# Designing an antibody Fv against FlbD

The target is FlbD, a bacterial flagellar protein; the sequence shown may be a single domain of it.

Target sequence: MIPVSPLKGRQVFLNADLIEAIESCPDTVLVLANGRRMVIVDSPEVVVHRIGEFRASVLAAVEANVKAAAPRLSLVDGTGE

Starting Fv: VH: QVQLQQSGAELVRPGTSVKISCKASGYNFTYNGIGWVKQRPGHGLEWIGDIVPYNGKTNYNEKFKGKATLTADTSSSTAYMQLSSLTSEDSAVYFCATKHDQKLYWGQGTTLTVSS VL: DIQMTQSSSSFSVSLGDRTTITCKASEDLDIFVAWFQQKPGNAPRLLISGTDNLQTGVPSRFSGSGSGKDYTLSITSLQTEDVATYYCQQYYREHKTFGGGTKLEIK

Predicted structure:
């Protein structure tokens, strides 16, 4: 989820995986996978940056979860211990 | 400062092709779309198409499919429009535009004259 | 493509008066309407996007309104520098279109 500010209405958190395209003239328009188009105040560069930050945070959480579960994952070699 | 600098005026013969450039500076060219507009005297403004430099995605006005080809070179921060099979109806001023920081910036215009 | 019709090609208006320029769309456009001003020899200037979102540096005497298929640009106290041609544009679909333009002149 990333924050975006629609031209009309309150800030929303949008599932970044639903963004199919970003258009920028005369306004930033998010083209969503369901065919919906959303005019936002945020620049395309800001949206791309927020997507990058979100994905970096997911990778950090995955790393932390792997570390916390390391004894179980170390048993993948078939020992079951 | 954001600037869009277009290539100079062109005088060309019918049936040839021309490539108009739009060099961007002062902002991140890669993520901001470039729109192209045609203006003939007495015909107002016509949208030709847009390109997103990041992935080369284009959207064209149906009238200009087969006539205009939009490209972008992120290494030189330059967008290009090629016009093919030129006729006198292609004689016009052509503008590029981009939006940055909630303001729309325009190139200075490129005058194309197709002379028989 | 969505057609944008500006019914008047020109107006003559007195200084200080209020005037409106209208644009009619062939489909409902939601908020996806922009207005441009162009003076001879210059590139167009974006005045309003999102139907009523005034752009930075544009005088507050300009305003936009509309919904569905009918959109307007209003100038509440006409100045000499407002003599120009005004174009509406739709960007509701990926294929953008302009209206034919309305030339504003001083009586």
């Amino acid at each position: 989820m990333i924050p975006v500010s629609p031209l009309k209405g309150r800030q929303v958190f949008l599932n970044a995986d639903l963004i199919e395209a970003i258009e920028s003239c005369p306004d930033t328009v998010l083209v969503l996978a369901n065919g919906r188009r959303m005019v936002i105040v945020d620049s395309p560069e800001v949206v791309v940056h927020r997507i990058g930050e979100f994905r970096a945070s997911v990778l950090a959480a995955v790393e932390a979860n792997v570390k916390a579960a390391a004894p179980r994952l170390s048993l993948v070699d078939g020992t079951g211990e | 400062q954001v600037q869009l600098q277009q290539s100079g005026a062109e005088l060309v013969r019918p049936g040839t092709s021309v490539k108009i450039s739009c060099k961007a500076s002062g902002y991140n060219f890669t993520y901001n779309g470039i729109g192209w507009v045609k203006q003939r005297p007495g015909h107002g403004l016509e949208w030709i198409g847009d390109i997103v430099p990041y992935n080369g995605k284009t959207n064209y006005n149906e009238k200009f499919k087969g006539k205009a080809t939009l490209t972008a070179d992120t290494s030189s921060s330059t967008a290009y429009m090629q016009l093919s099979s030129l006729t006198s109806e292609d004689s016009a001023v052509y503008f590029c535009a981009t939006k940055h920081d909630q303001k729309l910036y325009w190139g200075q215009g490129t005058t194309l004259t197709v002379s028989s | 493509d969505i057609q944008m019709t500006q019914s008047s090609s020109s107006f003559s208006v007195s200084l200080g008066d209020r005037t409106t320029i209208t644009c009619k769309a062939s489909e409902d456009l939601d908020i996806f309407v922009a207005w441009f001003q162009q003076k001879p020899g210059n590139a167009p200037r974006l005045l309003i996007s999102g139907t009523d979102n005034l752009q930075t540096g544009v005088p507050s005497r300009f305003s936009g309104s509309g919904s569905g298929k009918d959109y307007t640009l209003s100038i509440t106290s006409l100045q000499t520098e407002d003599v120009a041609t005004y174009y509406c544009q739709q960007y509701y679909r990926e294929h953008k279109t302009f209206g034919g333009g309305t030339k504003l002149e001083i009586k």

The site centres on the S24 to T28 loop, flanked by strands carrying E23, V29, R37 and V39. Around it lie L7, K8, V41 and a helix bearing P44, E45 and V48.

Binder residues take the prefix H: (heavy) or L: (light) and are numbered sequentially along each chain; unprefixed residues are the target's. Each candidate is made from and compared with the reference, the best design so far. All structures and binding outcomes here are computed, with no experiment behind them.

## CDR-H1, CDR-L2 and the bases of the third CDRs

Problem: H:Y31 rests on E45 and V48, the H:G33 backbone hydrogen-bonds to S24, and L:G50 grazes L7, K8 and D27. True or false: with H:Y31->T/H:G33->Q/L:G50->R, predicted binding falls below the reference's.

Solution: True, far below, and no reliable pose emerges. Threonine may cover too little of the helix, or the larger replacements for glycine may crowd the target.

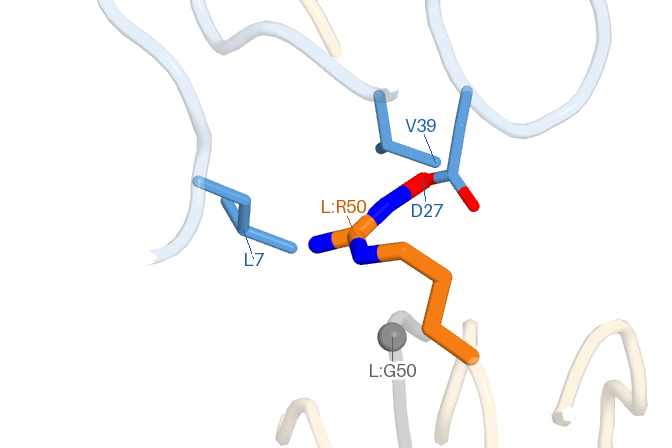
L:G50->R near L7, D27 and V39, with the old side chain gray, the new one orange and target residues blue. Dashes in these pictures mark polar contacts in a single prediction; the discussion ignores those that don't recur across predictions.

Problem: In CDR-H1, H:N28 touches and hydrogen-bonds to E45; in CDR-L2, L:D52 forms a salt bridge with K8. What is the net effect of H:N28->G/L:D52->E?

Solution: A predicted gain, making this the reference. Both new residues only brush their old partners, while H:Q102 gains a hydrogen bond to the V41 backbone. The binder may settle differently, but the local contacts do not explain the gain.

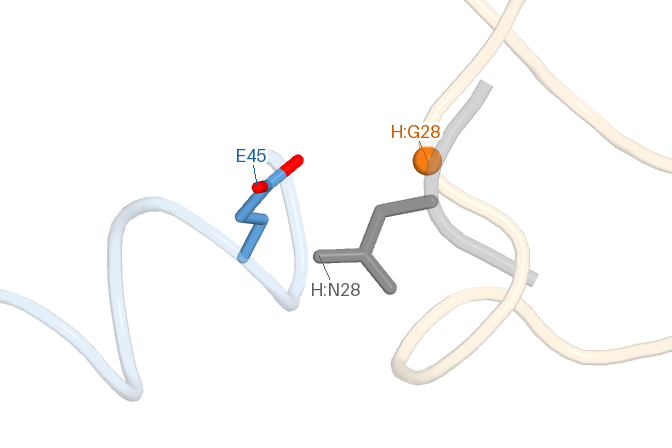
H:N28->G beside E45.

Problem: H:T98 and L:Q89, at the bases of CDR-H3 and CDR-L3, lightly touch C25 and P26 respectively. Suppose H:T98->R/L:Q89->N were introduced. What would happen?

Solution: Binding is predicted to weaken, so the reference stays. Neither new residue holds a target contact, the H:Q102 bond to V41 disappears, and L:A34 leaves P26. These positions may help by supporting the loops above them.

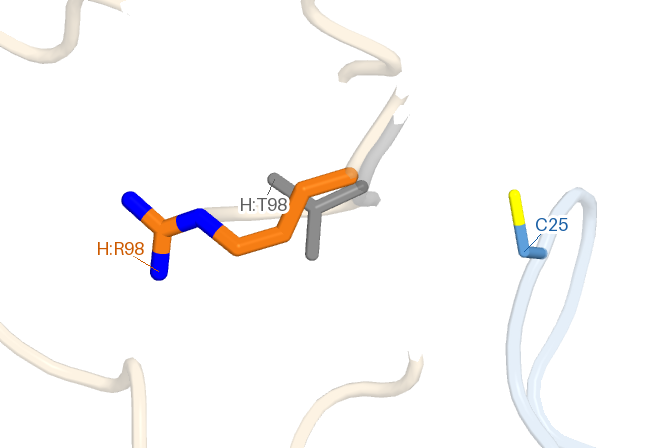
H:T98->R near C25.

Problem: H:G33 meets S24 through a backbone hydrogen bond. True or false: with H:G33->S, the binder is expected to bind less well.

Solution: False; predicted binding is about the same, and the reference is unchanged. Serine keeps that bond and adds one to the S24 backbone, perhaps offset by L:A34 losing contact with P26.

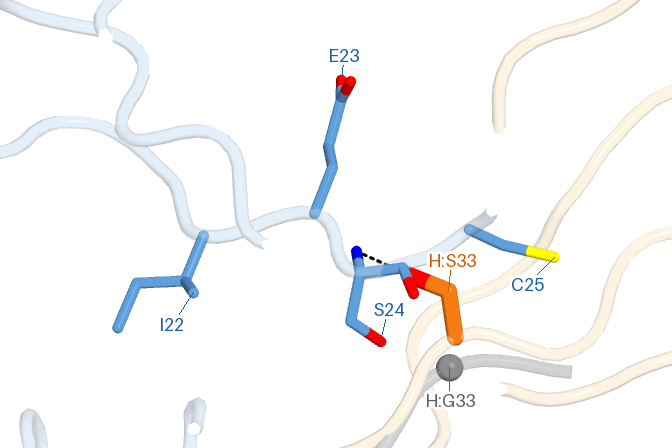
H:G33->S alongside I22, E23, S24 and C25.

## Around P26 and D27

Problem: H:Y31 lies against E45 and V48. In CDR-L3, L:Y91 covers P26, D27 and V29 and hydrogen-bonds to D27. What is the net effect of H:Y31->S/L:Y91->R?

Solution: A large predicted loss, without a dependable pose. Arginine could pair with D27 in principle, but this candidate removes two rings from partly nonpolar surfaces, and either removal could be responsible.

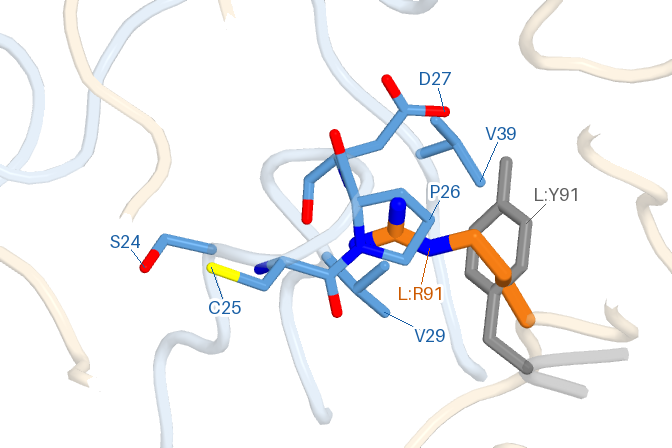
L:Y91->R laid onto the earlier design's pose, near S24 to D27, V29 and V39.

Problem: In CDR-H3, H:K99 forms a salt bridge with D27, leans on P26 and hydrogen-bonds to its backbone. In CDR-L1, L:F32 sits on V29, R37 and V39. Suppose H:K99->I/L:F32->D were introduced. What would follow?

Solution: Predicted binding drops sharply, and the model cannot place the binder with confidence. Isoleucine cannot pair with D27, and aspartate puts a charge against two valines; both are plausible causes.

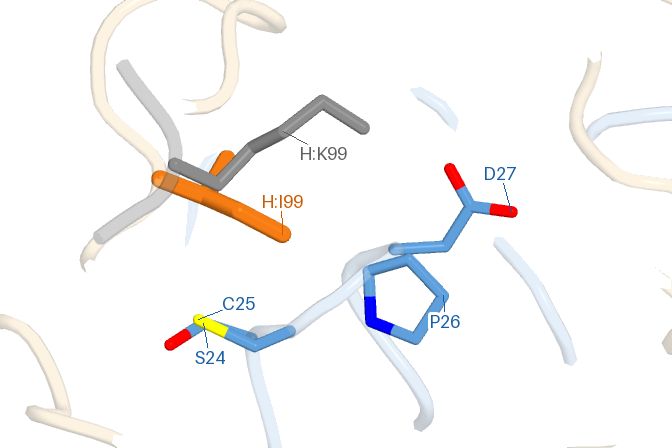
H:K99->I laid onto the earlier design's pose, beside S24 to D27.

Problem: H:K99 engages P26 and D27, nearby H:L104 touches C25, and L:R93 skims R37. True or false: H:K99->N/H:L104->K/L:R93->Y lowers predicted binding.

Solution: True, by a wide margin, and the pose becomes uncertain. A lysine at H:104 apparently cannot stand in for the one at H:99, though the three effects cannot be separated.

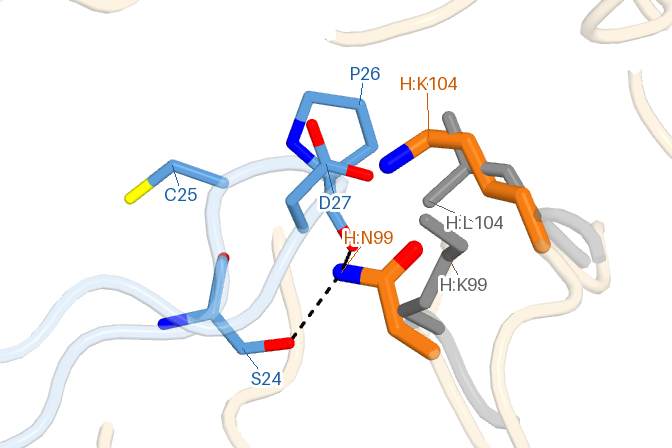
H:K99->N/H:L104->K near S24 to D27.

Problem: Framework residue L:S49 and L:Y91 both hydrogen-bond to D27, L:Y91 also covers P26 and V29, and the L:Y92 backbone bonds to R37. What is the net effect of L:S49->Y/L:Y91->L/L:Y92->S?

Solution: A heavy predicted loss, with no trustworthy pose. D27 probably loses two partners, since leucine has no hydroxyl and tyrosine holds its own much farther out than serine does.

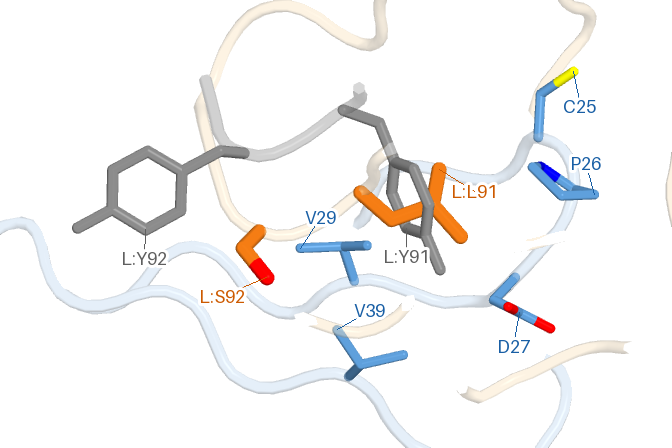
L:Y91->L/L:Y92->S near C25, P26, D27, V29 and V39.

Problem: L:Y91 spans P26, D27 and V29, while L:K96, also in CDR-L3, hydrogen-bonds to the C25 backbone. Suppose L:Y91->W/L:K96->T were introduced. How would binding respond?

Solution: It is expected to weaken greatly, and no convincing complex forms. Tryptophan is aromatic but bulkier and lacks the hydroxyl, while threonine is probably too short to reach C25.

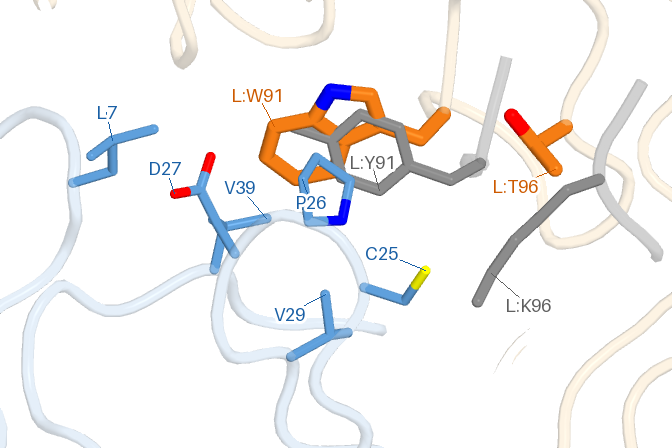
L:Y91->W/L:K96->T near L7, C25, P26, D27, V29 and V39.

## The helix contact and the flanks of the central loop

Problem: H:Y31 contacts E45 and V48, H:G33 bonds to S24 through its backbone, and L:R93 just reaches R37. True or false: with H:Y31->L/H:G33->S/L:R93->N, predicted binding falls short of the reference's.

Solution: False; predicted binding improves, and this becomes the reference. Leucine keeps both helix contacts, serine adds packing and a hydrogen bond at S24, and asparagine remains marginal to R37. Elsewhere, H:N32 bonds to E45, H:W47 meets C25 and the L:Y91 backbone bonds to R37, though L:A34 leaves P26.

Serine alone changed little, so the gain probably needs at least one of the other mutations. Leucine may fit the helix better, and removing arginine may ease repulsion from R37.

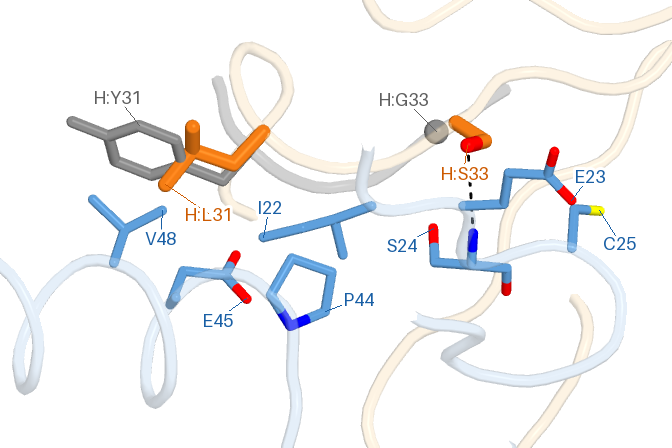
H:Y31->L/H:G33->S with I22 to C25, P44, E45 and V48.

Problem: H:L104 now only grazes C25. What is the net effect of H:L104->Y?

Solution: A large predicted loss, so leucine stays. Tyrosine packs against both C25 and P26, so the contacts alone do not explain the result. Its bulk may disturb the fit around the loop.

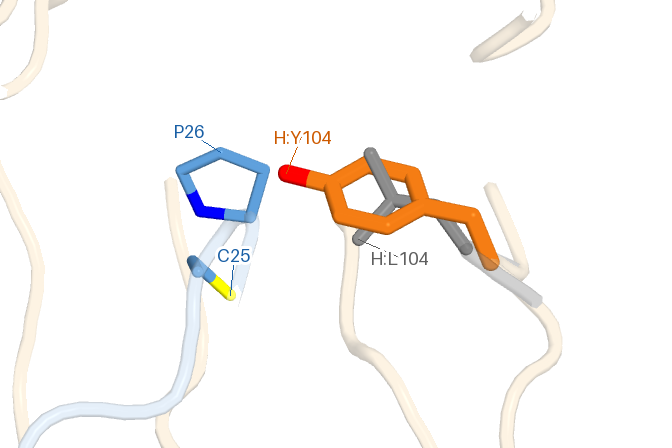
H:L104->Y beside C25 and P26.

Problem: L:S49 hydrogen-bonds to D27 from the framework. Suppose L:S49->N were introduced. What would happen?

Solution: Binding is predicted to improve, giving a new reference. Asparagine keeps the hydrogen bond and also packs against D27. H:W47, H:L104 and L:K96 gain contact with P26, although H:K99 loses its bond to that residue's backbone. A slightly longer polar side chain seems to seat the loop more snugly.

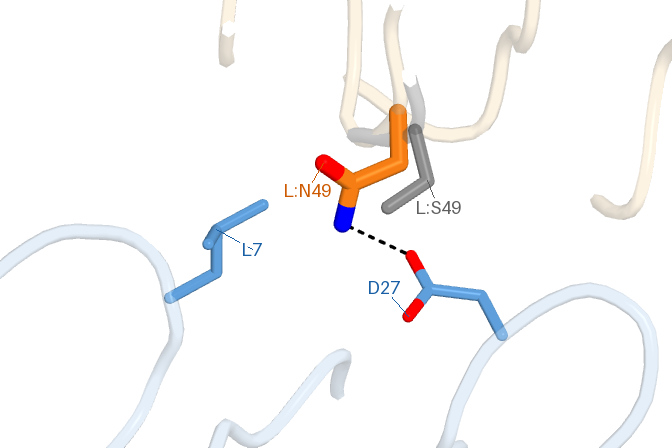
L:S49->N near L7 and D27.

Problem: L:H95, in CDR-L3, has no lasting contact with the target. True or false: L:H95->T reduces predicted binding.

Solution: False; it is modelled to bind about as well, and the reference stands. Threonine also stays clear of the target, which probably explains the indifference.

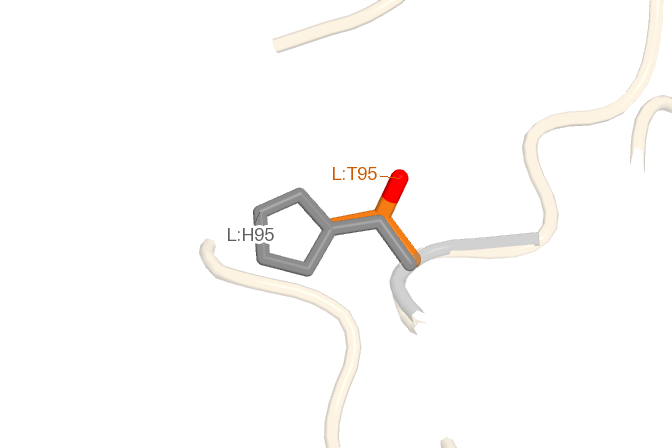
L:H95->T, with no target residue close enough to draw.

## CDR-H1 and positions across the interface

Problem: H:G28 brushes E45, H:G35 brushes C25, and L:G50 lies just against L7 and D27. What is the net effect of H:G28->R/H:G35->R/L:G50->S?

Solution: A steep predicted loss, leaving no credible pose. Any of these glycines may provide needed space or backbone flexibility; arginine at H:35, close to the central loop, could be especially hard to accommodate.

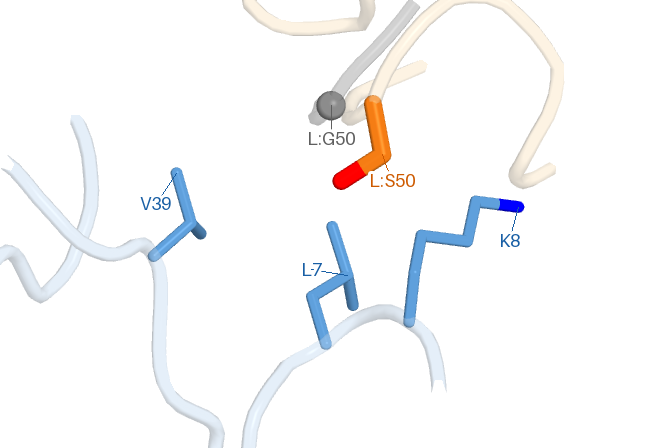
L:G50->S laid onto the earlier design's pose, near L7, K8 and V39.

Problem: H:L31 rests on E45 and V48, and H:K99 pairs with D27. L:K96 forms a salt bridge with E23, bonds to the C25 backbone and touches P26, close to the like-charged R37. Suppose H:L31->Y/H:K99->G/L:K96->R were introduced. What would follow?

Solution: Predicted binding is much weaker. Tyrosine adds P44, H:N32 and H:Q102 gain packing, and glycine makes a backbone bond with S24. However, the D27 salt bridge is gone. Arginine keeps the E23 and C25 bonds but leaves P26, as does H:W47, and H:S33 stops packing on S24 and C25. Gains at the rim apparently cannot repay a looser hold on the central loop.

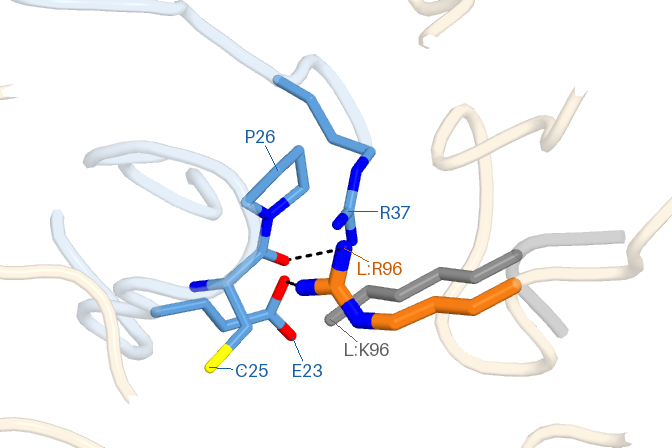
L:K96->R among E23, C25, P26 and R37.

Problem: H:L31 contacts E45 and V48, H:N32 hydrogen-bonds to E45, and L:G50 skims L7 and D27. True or false: H:L31->Y/H:N32->Y/L:G50->R weakens predicted binding.

Solution: True, severely, with no reliable pose, so the reference holds. Earlier references accommodate tyrosine at H:31, so suspicion falls more on disrupting the E45 bond at H:32 or crowding at L:50.

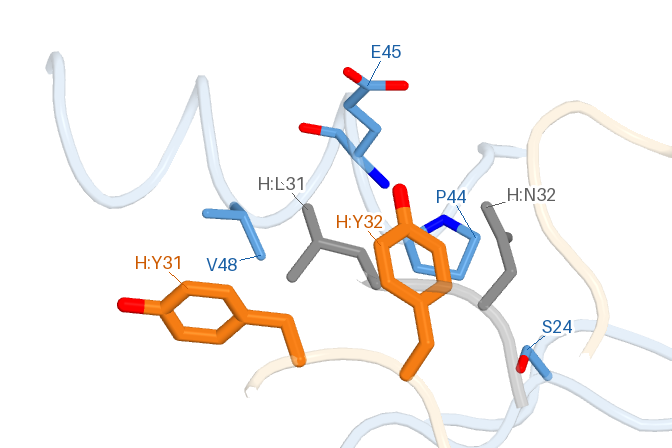
H:L31->Y/H:N32->Y near S24, P44, E45 and V48.

## What FlbD wants from a binder

The best design carries H:N28->G/H:Y31->L/H:G33->S/L:S49->N/L:D52->E/L:R93->N. It has a confidently modelled interface and is predicted to bind far better than the start.

Final Fv: VH: QVQLQQSGAELVRPGTSVKISCKASGYGFTLNSIGWVKQRPGHGLEWIGDIVPYNGKTNYNEKFKGKATLTADTSSSTAYMQLSSLTSEDSAVYFCATKHDQKLYWGQGTTLTVSS VL: DIQMTQSSSSFSVSLGDRTTITCKASEDLDIFVAWFQQKPGNAPRLLINGTENLQTGVPSRFSGSGSGKDYTLSITSLQTEDVATYYCQQYYNEHKTFGGGTKLEIK

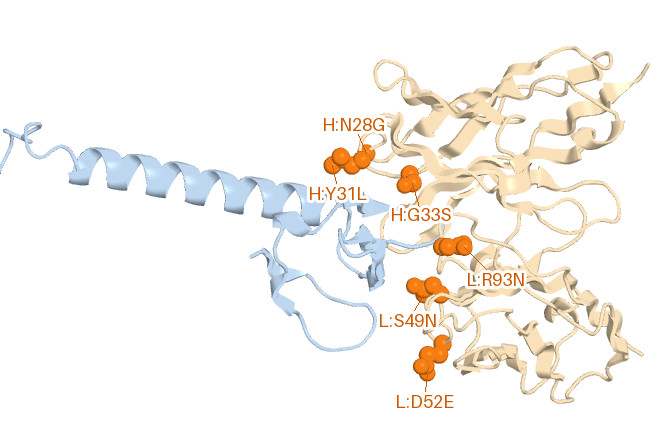
The final complex, with the target pale blue, the binder pale orange and side chains that differ from the start as orange spheres.

The predictions favor a close hold on the central loop. D27 takes a positive charge from H:K99 and hydrogen bonds from L:N49 and L:Y91. H:W47, H:L104 and L:Y91 cover P26, small polar H:S33 bonds to S24, and L:K96 links E23 with the C25 backbone.

Around that core, they favor aromatic L:F32 over V29, R37 and V39, nonpolar L:I31 against V39, and H:L31 with polar H:N32 on the helix. Acidic L:E52 forms a salt bridge with K8 in the final model, and H:Q102 bonds to the V41 backbone.

The clearest thing to avoid is tyrosine at H:104. Every candidate that replaces H:K99, L:Y91 or L:G50 also has far weaker predicted binding, though always alongside other mutations. The predictions favor keeping those residues and making modest changes that preserve the polar contacts around the loop.